Designing a nanobody against a YHS domain protein

How does a nanobody hold a surface where acidic, polar and hydrophobic side chains lie close together across helices and loops? This site on a YHS domain protein from Alphaproteobacteria poses that problem: covering hydrophobic groups is favorable, but polar groups buried alongside them need partners to replace water. The structures and outcomes here all come from computation, so they are plausible estimates rather than measurements.

Target sequence: MTKKLLAAMAFAATTLALPASAADTLGIAFAGYDPVTYSQGAPAQGKAKHYHLWNGTLWYFSSEENRDTFVADPAAYAPQFDAYCAWAASQGYKRPGDPNVTQIVDGKLYTFVHEGARKKWQENIEKHITDGEANWELIEPF

Starting nanobody: DVQLVESGGGLVQPGGSLRLSCAASESIPGPQAMAWYRQGPGEQRELVAVIIDGRPPLYADSVKGRFTISRDNAKNMVYLLMSNLRPEDTAVYYCNRGRKSPWGQGTQVTVSS

Predicted starting complex, target first:
Amino acid sequence: MTKKLLAAMAFAATTLALPASAADTLGIAFAGYDPVTYSQGAPAQGKAKHYHLWNGTLWYFSSEENRDTFVADPAAYAPQFDAYCAWAASQGYKRPGDPNVTQIVDGKLYTFVHEGARKKWQENIEKHITDGEANWELIEPF
Amino acid sequence: DVQLVESGGGLVQPGGSLRLSCAASESIPGPQAMAWYRQGPGEQRELVAVIIDGRPPLYADSVKGRFTISRDNAKNMVYLLMSNLRPEDTAVYYCNRGRKSPWGQGTQVTVSS
Repeated sequence: MTKKLLAAMAFAATTLALPASAADTLGIAFAGYDPVTYSQGAPAQGKAKHYHLWNGTLWYFSSEENRDTFVADPAAYAPQFDAYCAWAASQGYKRPGDPNVTQIVDGKLYTFVHEGARKKWQENIEKHITDGEANWELIEPF
Repeated sequence: DVQLVESGGGLVQPGGSLRLSCAASESIPGPQAMAWYRQGPGEQRELVAVIIDGRPPLYADSVKGRFTISRDNAKNMVYLLMSNLRPEDTAVYYCNRGRKSPWGQGTQVTVSS
């Protein structure tokens, strides 16, 4: 588990993607979507050559600029609830979110398993954020 | 602000049982999780069990099969039934809704011969 070594290899090969075995081992956050692009209004897949190790996983970015932006303040851009569905979190369970079903509220990125979950969440956004945050603290370790 | 008051602790022999109670000052919506934590001497507070209405309870591995969390929404109560108690279960037990809720005084459980 040499995450620093993998980062060093990527710096040495700025035009090359990480080895496939490293990506399989560490996992790729947010299905490889660049979280910075969501605040820019144009959600996009990242590229393996623009990466950062954070919170135990690989994050991909569409540009070096976006990677540097994320590195300066990762919590400002990473999806809430570790990219799990915000509706599910508000209801006390975990479901992976879909990077194509999202919403930004007060600069924070939320994702949902599908449109139906987002619509239910939108019925009372403030309450569901509050419930999700409290529940996440308790359910996240499981 | 919901206030939570723990009770039901005491001295018990190994293999014994206790039921802890958590009284909430107002009703707790079913989708909101409730939890029991414990803190042994010189240890960090650790999560023991979580209950959310409509979902299976969650348990720390150390207590699975011995502890049962439940709630009675009509009485604003959460319970922890502890069976087959061991000396390592000795701790102050707390109920809580998450970091935004204040911690109560807890209830002491001591498992000793």

Numbering is sequential along each chain and follows no antibody scheme. Each design is made from, and compared with, the template, meaning the best design so far. The first template is the starting nanobody, which has no reliable modelled position on the target.

1. Q: What does P31T/Y59F do? A: It is predicted to strengthen binding and becomes the template. The nanobody now has a defined position, with T31 in CDR1 against target Q91 and making a backbone hydrogen bond to target N135. F59 in CDR2 only grazes target F142. Removing proline may free the CDR1 backbone, but neither mutation is tested alone.

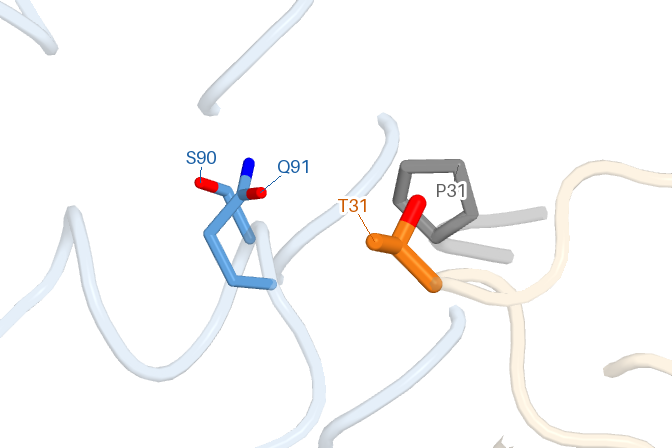
P31T near target S90 and Q91, with the old side chain gray, the new one orange and target residues blue. Each close-up shows one of several predicted models, with close polar atoms joined by dashes; the discussion ignores those that don't recur across predictions.

2. Q: How does Q32R/G98L/R99G fare? A: Predicted affinity decreases sharply. In the template, Q32 in CDR1 hydrogen-bonds to target N135, while R99 in CDR3 forms a salt bridge with target D131 and G98 skims target A134, E137 and L138. The mutant cannot be placed reliably, perhaps because polar contacts are lost or leucine crowds the helix.

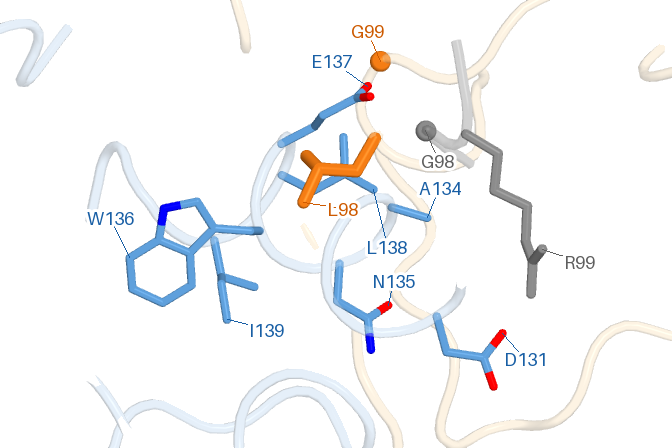
G98L/R99G overlaid on the template's pose, near target D131, A134, E137 and L138.

3. Q: What about G98S alone? A: This design is expected to be a weaker binder and is set aside. Serine adds a hydrogen bond to target E137, and framework L47 meets target L138. Binder R99 gains a backbone hydrogen bond to target E137 but loses target D131 and A134. Even a small side chain here appears to rearrange CDR3.

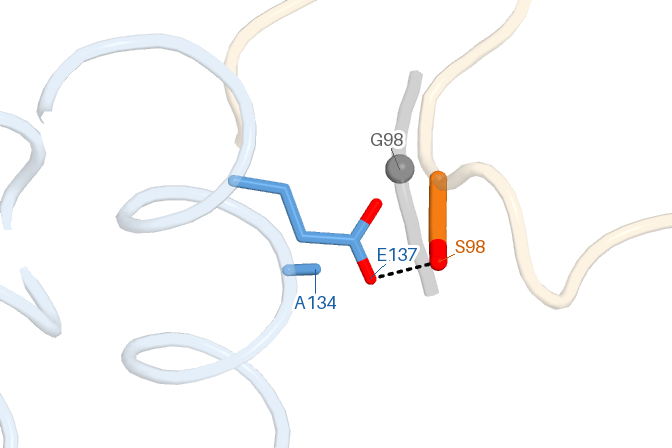
G98S beside target A134 and E137.

4. Q: What follows from Q32D/A33I/F59L? A: The design is far inferior by the score. No dependable placement remains, whereas the template bonds to target N135 through Q32 and the A33 backbone, rests A33 on target L138 and brushes target F142 with F59. Isoleucine may be too bulky, and aspartate may repel target D131.

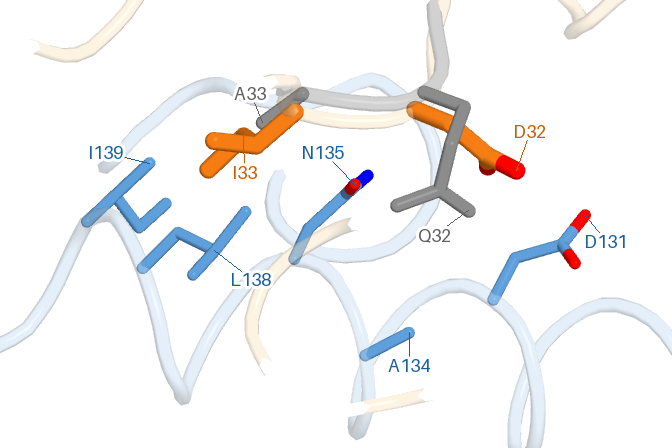
Q32D/A33I superimposed on the template's pose, with target D131, N135 and L138.

5. Q: What is the effect of R99K? A: Predicted affinity increases, making this the template. Arginine's salt bridge to target D131 and packing against target A134 give way to a backbone hydrogen bond to target E137, and binder L47 reaches target L138. Much the same exchange accompanies the opposite outcome in design 3, so these contacts alone do not explain the gain.

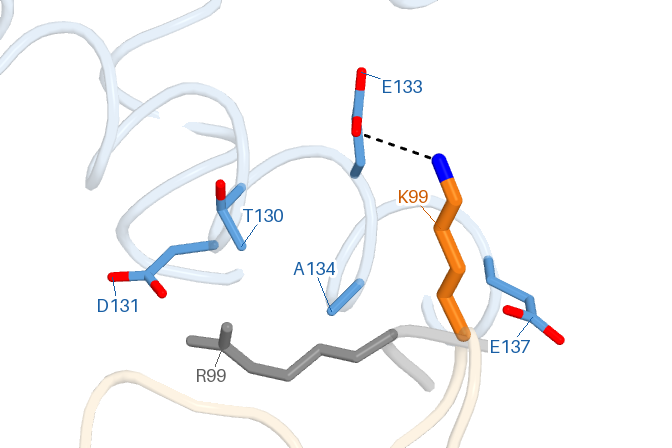
R99K among target D131, E133, A134 and E137.

6. Q: How does P29S/L58S/K99R compare? A: It is predicted to weaken binding greatly, leaving the nanobody's position uncertain. In the template, P29 in CDR1 has no lasting contact, L58 in CDR2 lies against target F142, and the K99 backbone bonds to target E137. Design 5 suggests that restoring arginine contributes, though the other mutations may also matter.

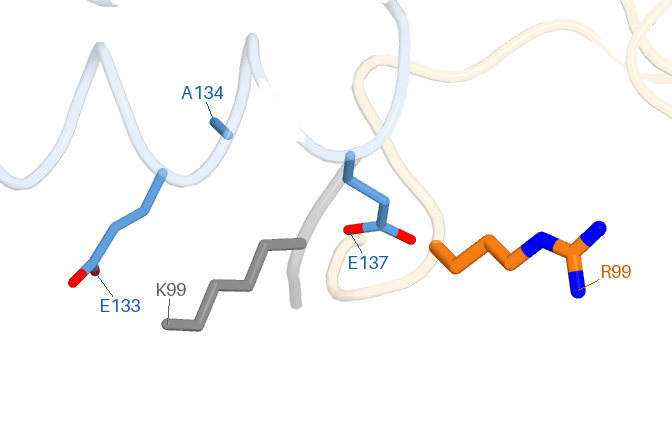
K99R laid over the template's pose, near target E133, A134 and E137.

7. Q: What happens with A33T/G98A? A: A much weaker binder is expected, and no clear binding mode emerges. Both mutations enlarge small residues facing the target helix: A33 contacts target N135 and L138, while G98 lightly meets target A134, E137 and L138. There may be little spare room at either position.

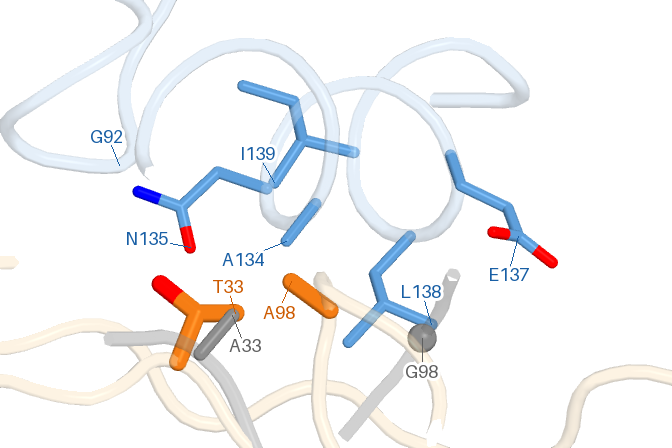
A33T/G98A on the template's pose, with target A134, N135, E137 and L138.

8. Q: What does P57T/L58S/F59Y do in CDR2? A: Predicted affinity increases greatly, and this becomes the template. Locally little changes: position 57 still lacks a steady contact, 58 still rests on target F142, and 59 still grazes it. Elsewhere, framework L47 and A60 gain packing on target P141 and F142 respectively, while binder Y37, V50 and K99 lose their respective packing or bond with target L138, F142 and E137. The framework may sit better against the target's C-terminus, but no single mutation can be credited, and L58S also occurs in design 6.

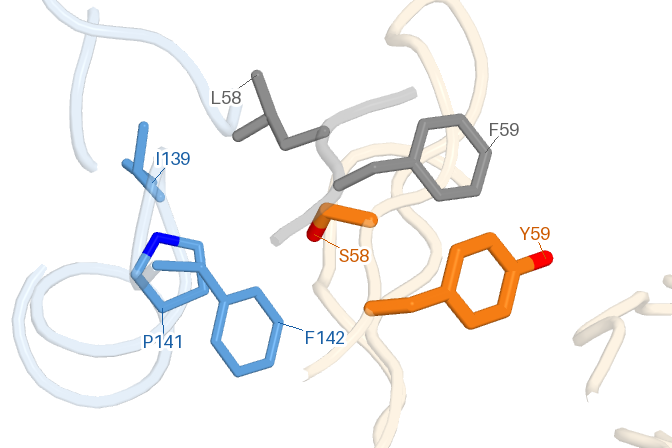
L58S/F59Y beside target I139, P141 and F142.

9. Q: How does T31L/K100A fare? A: It is inferior by the score and is not kept. L31 retains threonine's contacts with target Q91 and N135. In CDR3, alanine loses lysine's salt bridge to target D131 and its packing on target T130 and A134. That loss is the likelier cause, apparently outweighing new contacts from binder Q32 to target D131 and binder R55 to target G92.

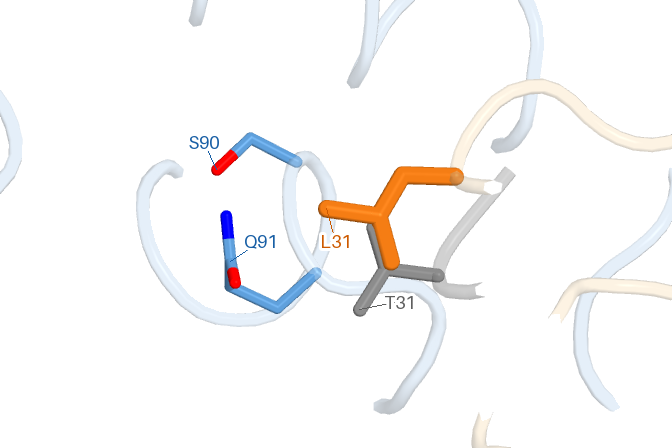
T31L next to target S90 and Q91.

10. Q: What comes of S58H/G98D/K100P? A: Binding is predicted to weaken severely, with no trustworthy placement. The template's S58 lies on target F142, G98 skims target A134 and L138, and K100 pairs with target D131. Proline cannot form that salt bridge, and aspartate brings negative charge toward an acidic helix, so either could contribute.

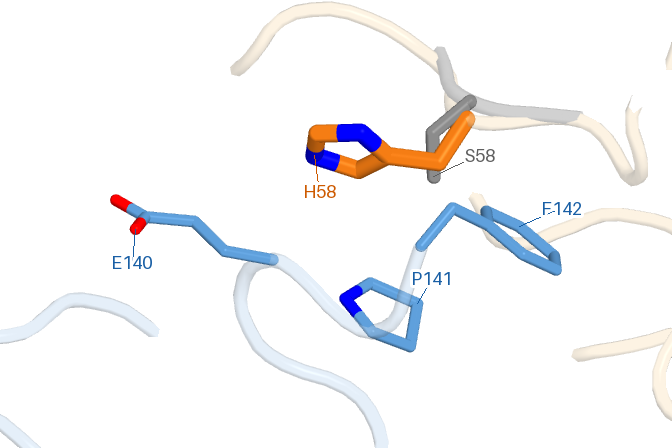
S58H overlaid on the template's pose, near target E140, P141 and F142.

11. Q: What about T31D/Q32N/A33D in CDR1? A: Predicted affinity drops steeply, and the complex is no longer well defined. In the template, T31 contacts target Q91 and N135, Q32 bonds to the backbone of target S90 and leans on target D131, and A33 meets target N135 and L138. The added carboxylates may be repelled by target D131 or costly to bury.

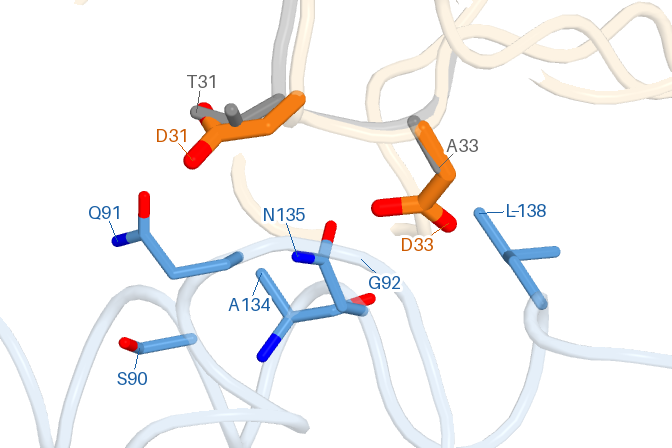
T31D/A33D superimposed on the template's pose, with target Q91, N135 and L138.

12. Q: How does T31I/I52L/K99R compare? A: By the score it is far inferior, and its placement is unresolved. The template sets T31 against target Q91, CDR2 residue I52 against target G92 and I139, and K99 lightly against target E133 and A134. Altered side-chain shapes may spoil the fit, but the contacts single out no cause.

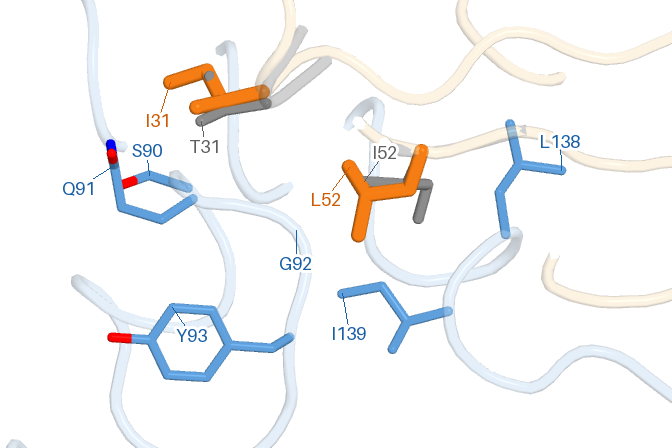
T31I/I52L on the template's pose, near target Q91, G92, Y93 and I139.

13. Q: What is the effect of T31H/Q32H/S58I? A: This is expected to be a far weaker binder, without a credible binding mode. The replaced residues contact target Q91 and N135 (T31), S90 and D131 (Q32), and F142 (S58). Adjacent histidine rings may fit poorly into CDR1's hydrogen-bonding arrangement, although isoleucine could share the responsibility.

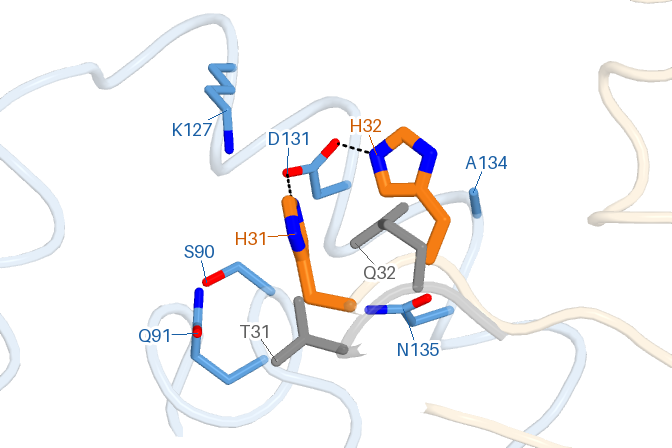
T31H/Q32H with target S90, Q91, D131 and N135.

14. Q: What does R97K/K100R do in CDR3? A: It is predicted to weaken binding greatly, despite preserving charge. Position 97 still brushes target A134 and L138, but R100 merely grazes target E137, losing lysine's packing and its salt bridge to target D131. Binder A60 leaves target F142, and the contacts lost in design 8 return. This suggests that geometry at position 100 matters as well as charge, though K100R is not tested alone.

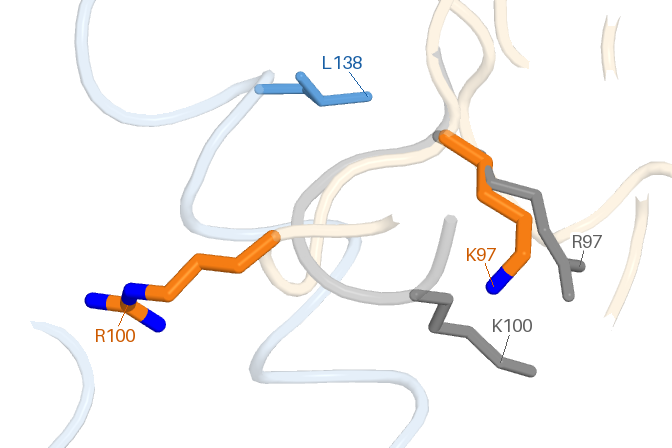
R97K/K100R near target L138, with the template laid onto the new pose.

15. Q: What happens with T31D/Q32N/K100F? A: Predicted affinity decreases by a wide margin, and the nanobody has no convincing position. Aspartate adds charge where T31 meets target Q91, asparagine may be too short for Q32's bond to target S90, and phenylalanine cannot replace K100's salt bridge to target D131. Their separate effects are unknown.

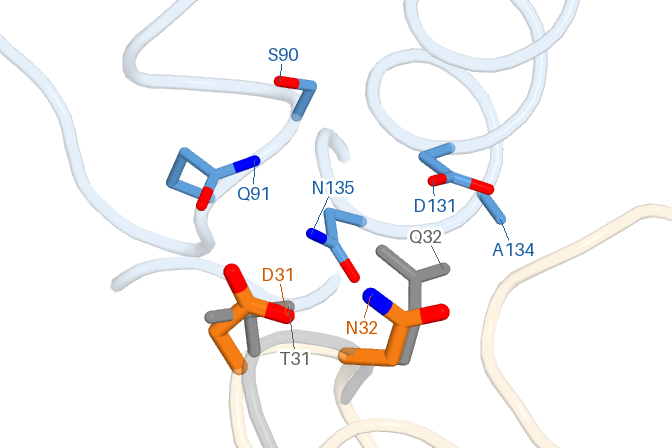
T31D/Q32N laid over the template's pose, with target S90, Q91, D131 and N135.

The best overall is design 8, which carries P31T/P57T/L58S/R99K, with position 59 back to tyrosine. It is far superior to the start by the score, and its interface is modelled with confidence.

Final nanobody: DVQLVESGGGLVQPGGSLRLSCAASESIPGTQAMAWYRQGPGEQRELVAVIIDGRPTSYADSVKGRFTISRDNAKNMVYLLMSNLRPEDTAVYYCNRGKKSPWGQGTQVTVSS

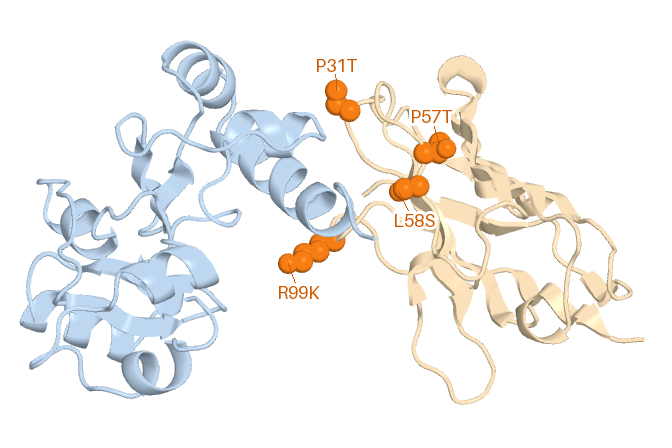
The whole final complex, with the target pale blue, the binder pale orange and side chains that differ from the start as orange spheres.

What does this target want from a binder? The predictions favor a compact, uncharged stretch of CDR1, with T31 and A33 making backbone hydrogen bonds to target N135 and Q32 reaching the backbone of target S90. Aliphatic side chains supply much of the packing: binder A33, A35, L47 and V50 surround target L138, and binder I52 covers target G92 and I139. Binder L47 and the small S58 and A60 meet target F142, while binder R55 lies on target Y93. In CDR3, the predictions favor glycine at 98, lysine over arginine at 99, and lysine at 100 to pair with target D131.

They disfavor acidic or bulky replacements at binder positions 31 to 33, added side chains at 98, and replacing K100, even with arginine. Only G98S and R99K are tested singly, so the other preferences are inferred from combined mutations and modelled contacts.